Mutating a nanobody against a filamentous hemagglutinin family protein

The target was a filamentous hemagglutinin family protein from Pectobacteriaceae.

Target sequence: MVSPNRSTLAGYLEVGGKQASVMVANPYGITCDGCGFINTPQVTLTAGKPQFDAQGKLNGIEVKRGDITLTGQGLDASNSDYLSLISRTAQIKAGLNANDVQVVLGANQIDADGKITA

Starting nanobody sequence: QVQLVESGGGLVQAGGSLRLSCGASGTTSISLMSGWYRQASGKQRELVASITLDGTTEYADSVKGRFTISRDNAKNTVYLQMNSLKPEDTAVYYCKALARRSIIYRYYWGQGTQVTVSS

Modelled complex:
Amino acid sequence: MVSPNRSTLAGYLEVGGKQASVMVANPYGITCDGCGFINTPQVTLTAGKPQFDAQGKLNGIEVKRGDITLTGQGLDASNSDYLSLISRTAQIKAGLNANDVQVVLGANQIDADGKITA
Amino acid sequence: QVQLVESGGGLVQAGGSLRLSCGASGTTSISLMSGWYRQASGKQRELVASITLDGTTEYADSVKGRFTISRDNAKNTVYLQMNSLKPEDTAVYYCKALARRSIIYRYYWGQGTQVTVSS
């Protein structure tokens, strides 16, 4: 069964110019099939809903039911210092190439620093 | 506390075989992602083989067809079968696994085990 409105990442996301950390968020879920990242010291993939304060600053992530699936050609974060995967569940069916990684499953609320609050 | 402990290394003649084991303690599972890396003297640590939750494997080109990664979920153990060993396979072999501590999974490394292949 394919969930509607999921994100499918295939190919590389490159930050032009000065390096920057990236968050890809979709509360309905994320599939990575040969996805990768360039010029991104920290990458967060979340099947949660980012929450922002009045100034537009990240305030937290609410996680309900979404999953993260790695399939096909897998995930290449070898050019990043840190990869964070945050979701209800995860299906790792392909390679995950990362220098350092955190996978948080089952938490309902994550704060802006990535700390579990619920 | 999560610990990964490698065993099975040693000295072997070229053409021989060794089986490495990596046992995990302090975690309920290493099955999300496990792998073997190696580091020869003066070189960078490189991926040798990895295995995912659903059993999908990946191998370095230099070992493909000679090495086989496998896993025993009941024993929380990952293995590397190394056949047709060559002197260039000489290295310290490290187990790396995505292991659960509380509700967070992180990569952990073993201490390494020496494999020496003589001609």

All structures and outcomes described here were predicted by computation, and none was checked by experiment.

1. The first variant carried L32F + T56S. In the starting design, L32 in CDR1 lay against target I92, and T56 in CDR2 hydrogen-bonded to the backbone of target K93. The predicted effect was negative, and the starting design was kept. No reliable binding geometry emerged, so neither the larger ring nor the missing methyl group could be singled out.

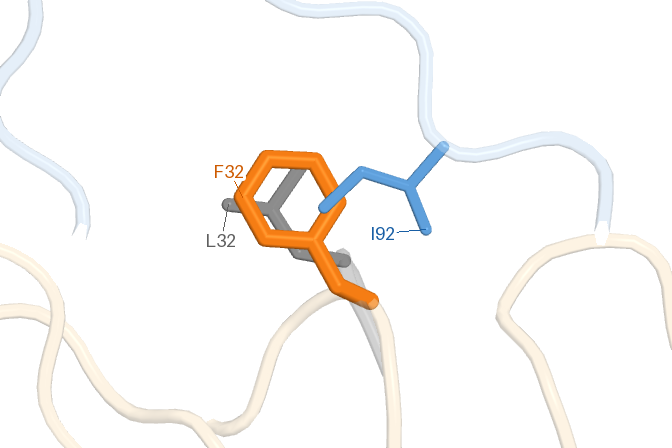
L32F beside target I92, with the old side chain in gray, the new one in orange and the target in blue. Each close-up shows one of several predicted models, with close polar atoms joined by dashes; the description keeps to bonds found in a majority of the models.

2. D54N neutralized a CDR2 aspartate that rested against target K93. The variant ranked worse and was dropped. Its contacts were uncertain, but removing a negative charge near the lysine may have cost some electrostatic attraction.

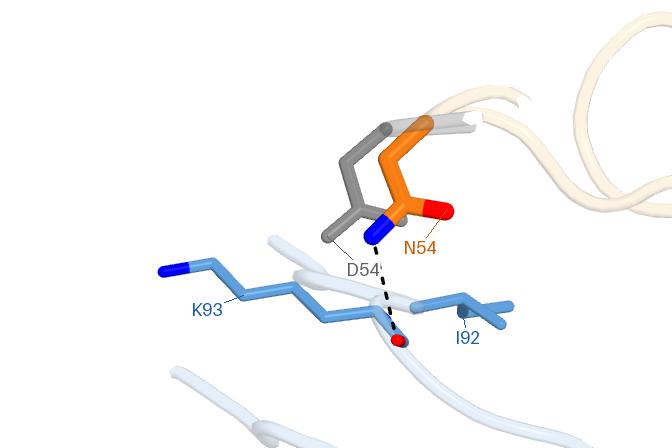
D54N with target I92 and K93.

3. I103T placed a smaller, polar residue in CDR3, where isoleucine had touched target I116. The modelled interaction got weaker, so isoleucine stayed. The complex could not be modelled with confidence, although reduced hydrophobic contact with target I116 was a plausible cause.

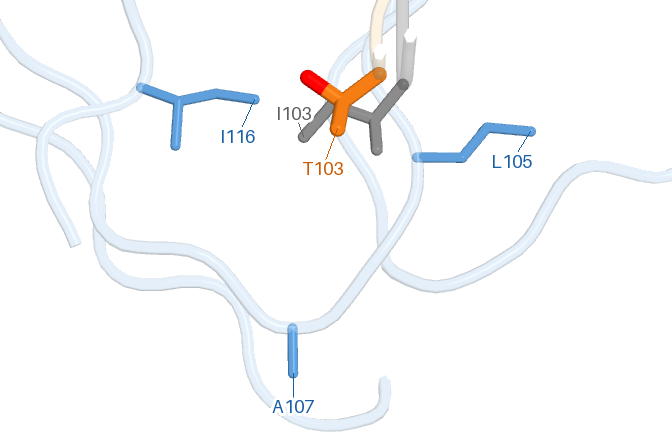
I103T with target L105, A107 and I116.

4. T52S + K96F + Y105E altered two loops. T52 in CDR2 had contacted target I92 and A94. In CDR3, K96 had grazed target A98, while Y105 had lain against target V103 and L105, pairing its backbone with the former. The combination was computed to be unfavorable and was discarded. It gave no dependable structure; a charge beside two hydrophobic side chains was one possible cause among three changes.

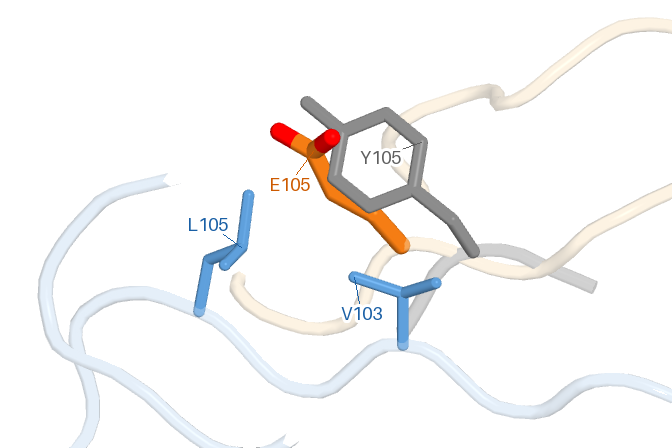
Y105E with target V103 and L105.

5. L98F enlarged a CDR3 leucine that sat against target V103. The mutation was predicted to destabilize the complex and was not kept. The binder's placement was uncertain, but a rigid ring may have fitted this spot less well than leucine.

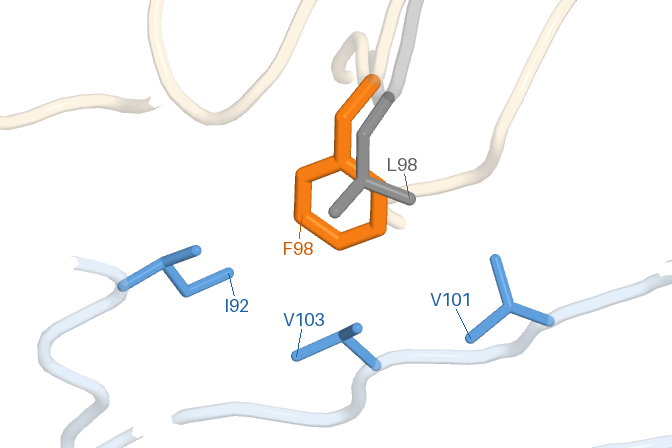
L98F overlaid on the earlier design's pose, with target I92, V101 and V103.

6. Y105S + Y107E replaced two CDR3 tyrosines. Y105 had covered target V103 and L105, while Y107 had touched target V101 and hydrogen-bonded to the backbone of target L96. The pair ranked worse, leaving the starting sequence as the best design so far. No trustworthy contacts could be assigned, though stripping two rings from a hydrophobic strand probably reduced packing.

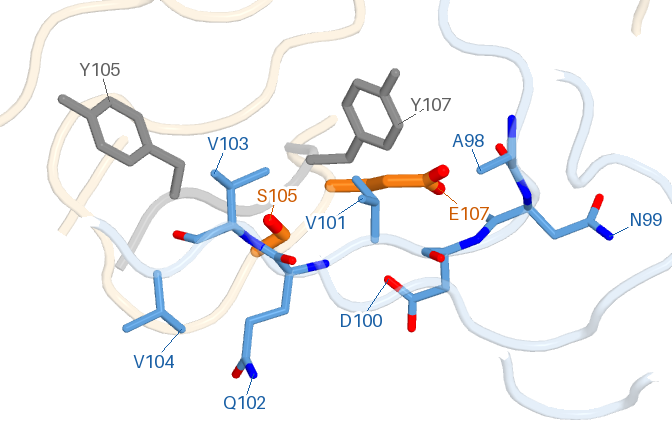
Y105S + Y107E overlaid on the earlier design's pose, with target residues A98 through V104.

7. M33Y introduced a ring into CDR1, where methionine had contacted target G95. The predicted effect was positive, and this became the best design so far. Y33 reached target I92 as well as G95, although binder D54 lost its contact with target K93. Glycine leaves the neighboring backbone exposed, and a flat ring probably covered that surface better than a flexible chain.

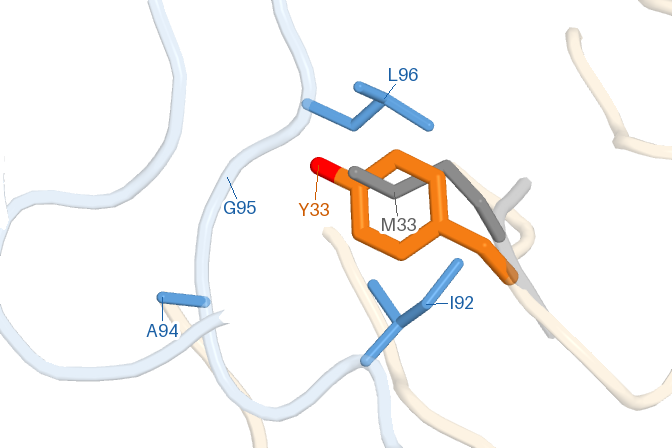
M33Y with target I92, A94, G95 and L96.

8. L98F + Y105W enlarged two CDR3 residues. In the Y33 design, L98 touched target V101, and Y105 still lay along target V103 and L105. The modelled interaction got much weaker, and the variant was set aside. No convincing pose was found. L98F was suspect because it had been unfavorable alone, but this pair could not reveal the effect of tryptophan.

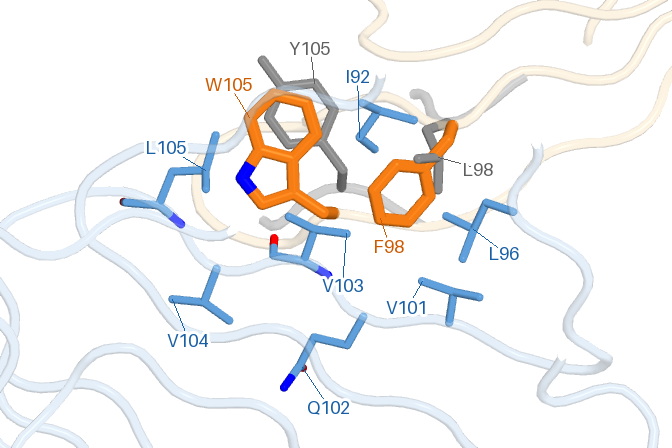
L98F + Y105W overlaid on the earlier design's pose, with target I92, L96 and V101 through L105.

9. T56I + Y105W changed a threonine that now only brushed target K93, together with the tyrosine over target V103 and L105. The pair was predicted to stabilize the complex, and both mutations were carried forward. I56 packed against target K93, presumably using the lysine's hydrocarbon stem, while W105 retained the tyrosine's contacts and backbone hydrogen bond. Credit could not be divided, but the tolerance of tryptophan here pointed further toward L98F as the liability in variant 8.

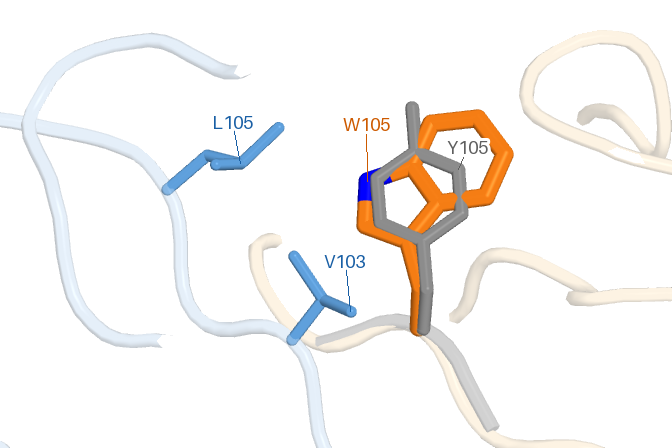
Y105W with target V103 and L105.

10. Y33H + Y107F replaced two tyrosines that both hydrogen-bonded to the backbone of target L96. Y33 had also covered target I92, G95 and L96, and Y107 target L96, A98 and V101. The variant ranked worse and was dropped. H33 made no lasting contact, and F107 kept only target V101. Binder K96 and R106 lost hydrogen bonds to the target backbone, although R106 gained one to target Y82. A looser hold on the loop around target L96 was the likely cause.

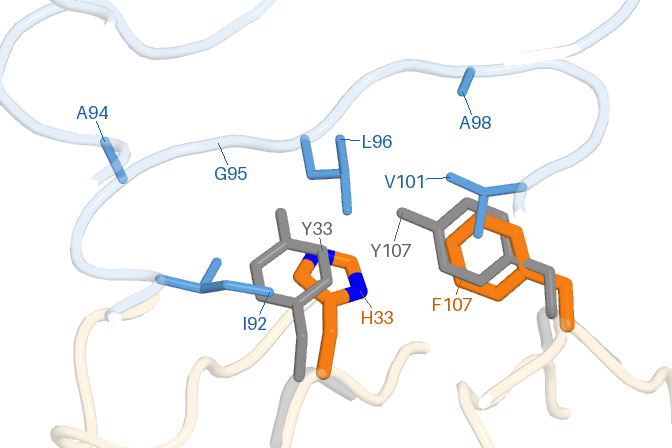
Y33H + Y107F with target I92, A94, G95, L96, A98 and V101.

11. I56V removed one carbon from the side chain lying against target K93. This was computed to be unfavorable, so I56 remained. Valine scarcely reached the lysine, much like the similarly sized threonine before it, suggesting that this position depended on length as well as hydrophobicity.

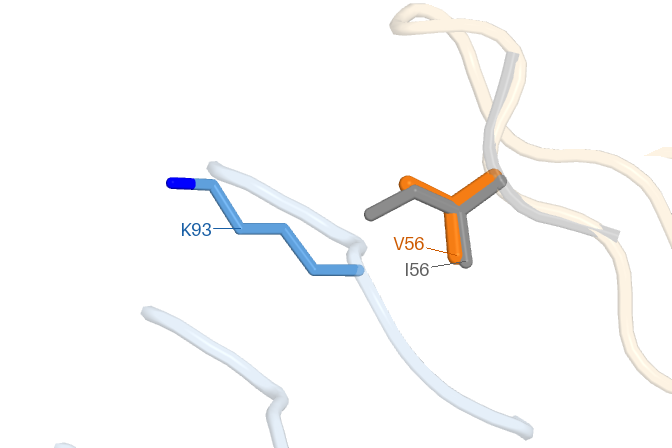
I56V with target K93.

12. L98R + R106N added one CDR3 charge and removed another. L98 had packed against target V101 and V103. R106 had formed a salt bridge with target D100, hydrogen-bonded to the backbone of target V101 and touched target Q102. The predicted effect was strongly negative, and neither mutation was kept. No reliable structure resulted, but burying a charge against valines and giving up a salt bridge could each have been costly.

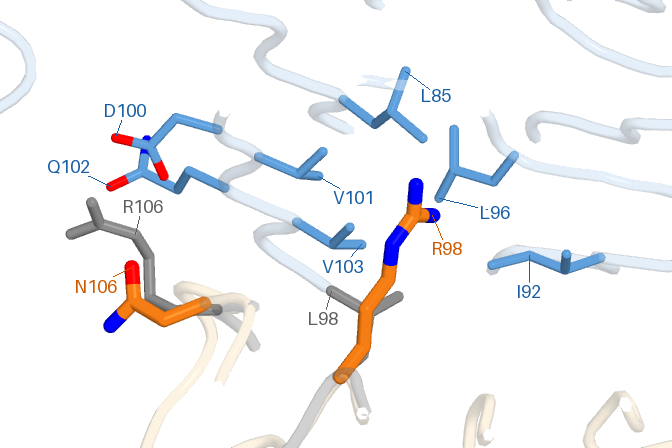
L98R + R106N overlaid on the earlier design's pose, with target L85, I92, L96 and D100 through V103.

13. I103Y + I104V changed adjacent CDR3 isoleucines that both touched target I116. I103 had also paired its backbone with target L105, and I104 had contacted target Q102. The modelled interaction got stronger, making this the best design so far. Y103 kept the old contacts and extended to target G106 and A107. Binder V104 retained only target Q102, and binder R106 lost its hydrogen bond to target V101. The tyrosine's wider reach may have outweighed these losses, though neither mutation was tried alone.

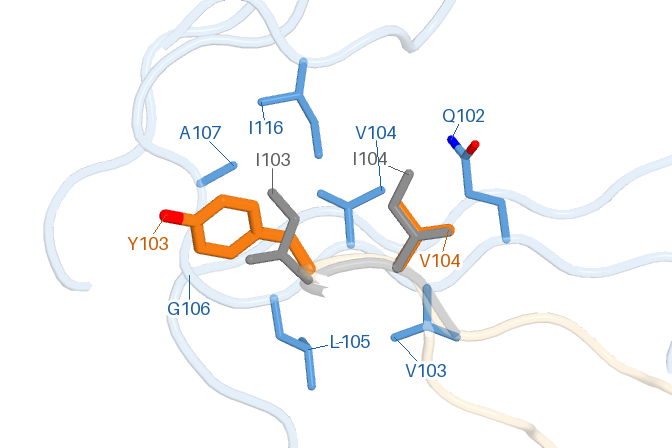
I103Y + I104V with target Q102 through A107 and I116.

14. T52D + V104H replaced a CDR2 threonine lying against target I92 and K93 and the CDR3 valine touching target Q102. The variant ranked far worse and was discarded. Binder D52 and D54 both formed salt bridges with target K93, while H104 contacted target Q102, V104 and I116 and hydrogen-bonded to the backbone of target G114. However, position 52 no longer touched target I92, and binder Y33 lost its hold on target G95 and L96. Exposed salt bridges often contribute little, and these probably failed to repay the lost packing.

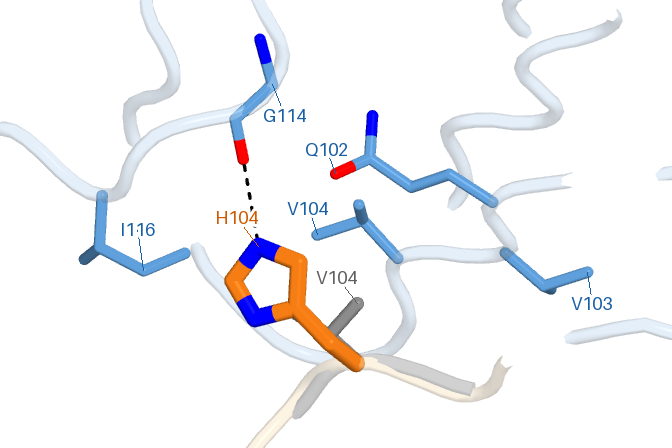
Binder V104H with target Q102, V103, V104, G114 and I116.

15. Y33A + Y107S shortened both tyrosines that hydrogen-bonded to target L96. Y33 had lain over target I92, G95 and L96, and Y107 over target L96 and V101. The pair was predicted to destabilize the complex and was not retained. A33 only grazed target I92, while S107 touched target V101 and bonded to its backbone. In the binder's framework, Y37 gained hydrogen bonds to target N97 and A98, and L47 met target N97. These additions apparently could not replace the two rings.

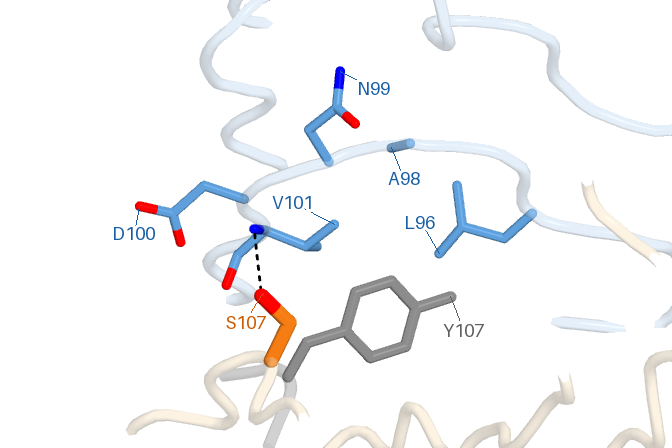
Y107S with target L96 and A98 through V101.

16. Y33F + K96V + Y107W changed the same two tyrosines at target L96, along with a CDR3 lysine that hydrogen-bonded to the backbone of target A98. The combination was computed to be favorable and was adopted. F33 covered target G95 and L96, while V96 had no persistent contact. W107 spread over target L96, A98, D100 and V101, hydrogen-bonding to the backbones of target N99 and V101. Framework Y37 bonded to target N97 and A98, and framework R45 to target N99, although binder Y103 lost its contacts with target L105 through A107. Broader coverage of the target loop probably explained the gain, but no single mutation could be credited.

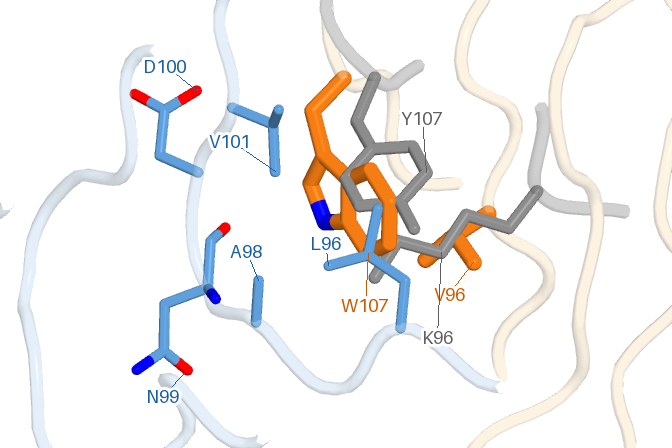
K96V + Y107W with target L96 and A98 through V101.

Variant 16 was the best design overall. It carried M33F + T56I + K96V + I103Y + I104V + Y105W + Y107W, ranked far better than the starting design and had a confidently predicted interface.

Final sequence: QVQLVESGGGLVQAGGSLRLSCGASGTTSISLFSGWYRQASGKQRELVASITLDGITEYADSVKGRFTISRDNAKNTVYLQMNSLKPEDTAVYYCVALARRSYVWRWYWGQGTQVTVSS

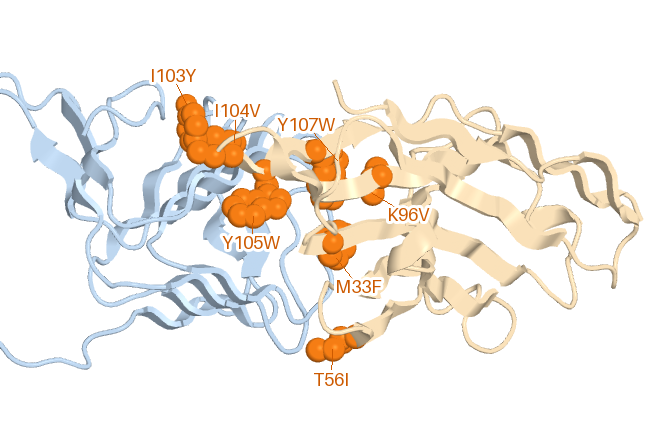
The final complex, with the target in pale blue, the binder in pale orange and side chains that differ from the start as orange spheres.

The predictions favored a binder whose CDR3 paired with the target strand from V101 to L105 and covered its hydrophobic side chains. Binder W105 and W107 supplied both backbone hydrogen bonds and large rings, while L98 fitted against target V101 and V103. A bulky residue at binder position 103 covered target I116, and binder R106 complemented target D100.

Beside that strand, the predictions favored tyrosine or phenylalanine at binder position 33 over target G95 and L96, threonine at 52 against target I92, and isoleucine at 56 to reach target K93. Framework Y37, R45, L47 and W109 completed the interface along target N97 to N99.

The changes to avoid, several seen only in combination, were small or acidic replacements for the binder's rings at 105 and 107, alanine or histidine at 33, phenylalanine or arginine at 98, shorter side chains at 56 and 103, and asparagine at 54 or 106. Extra salt bridges were not favored when they came with a loss of packing on target I92, G95 and L96.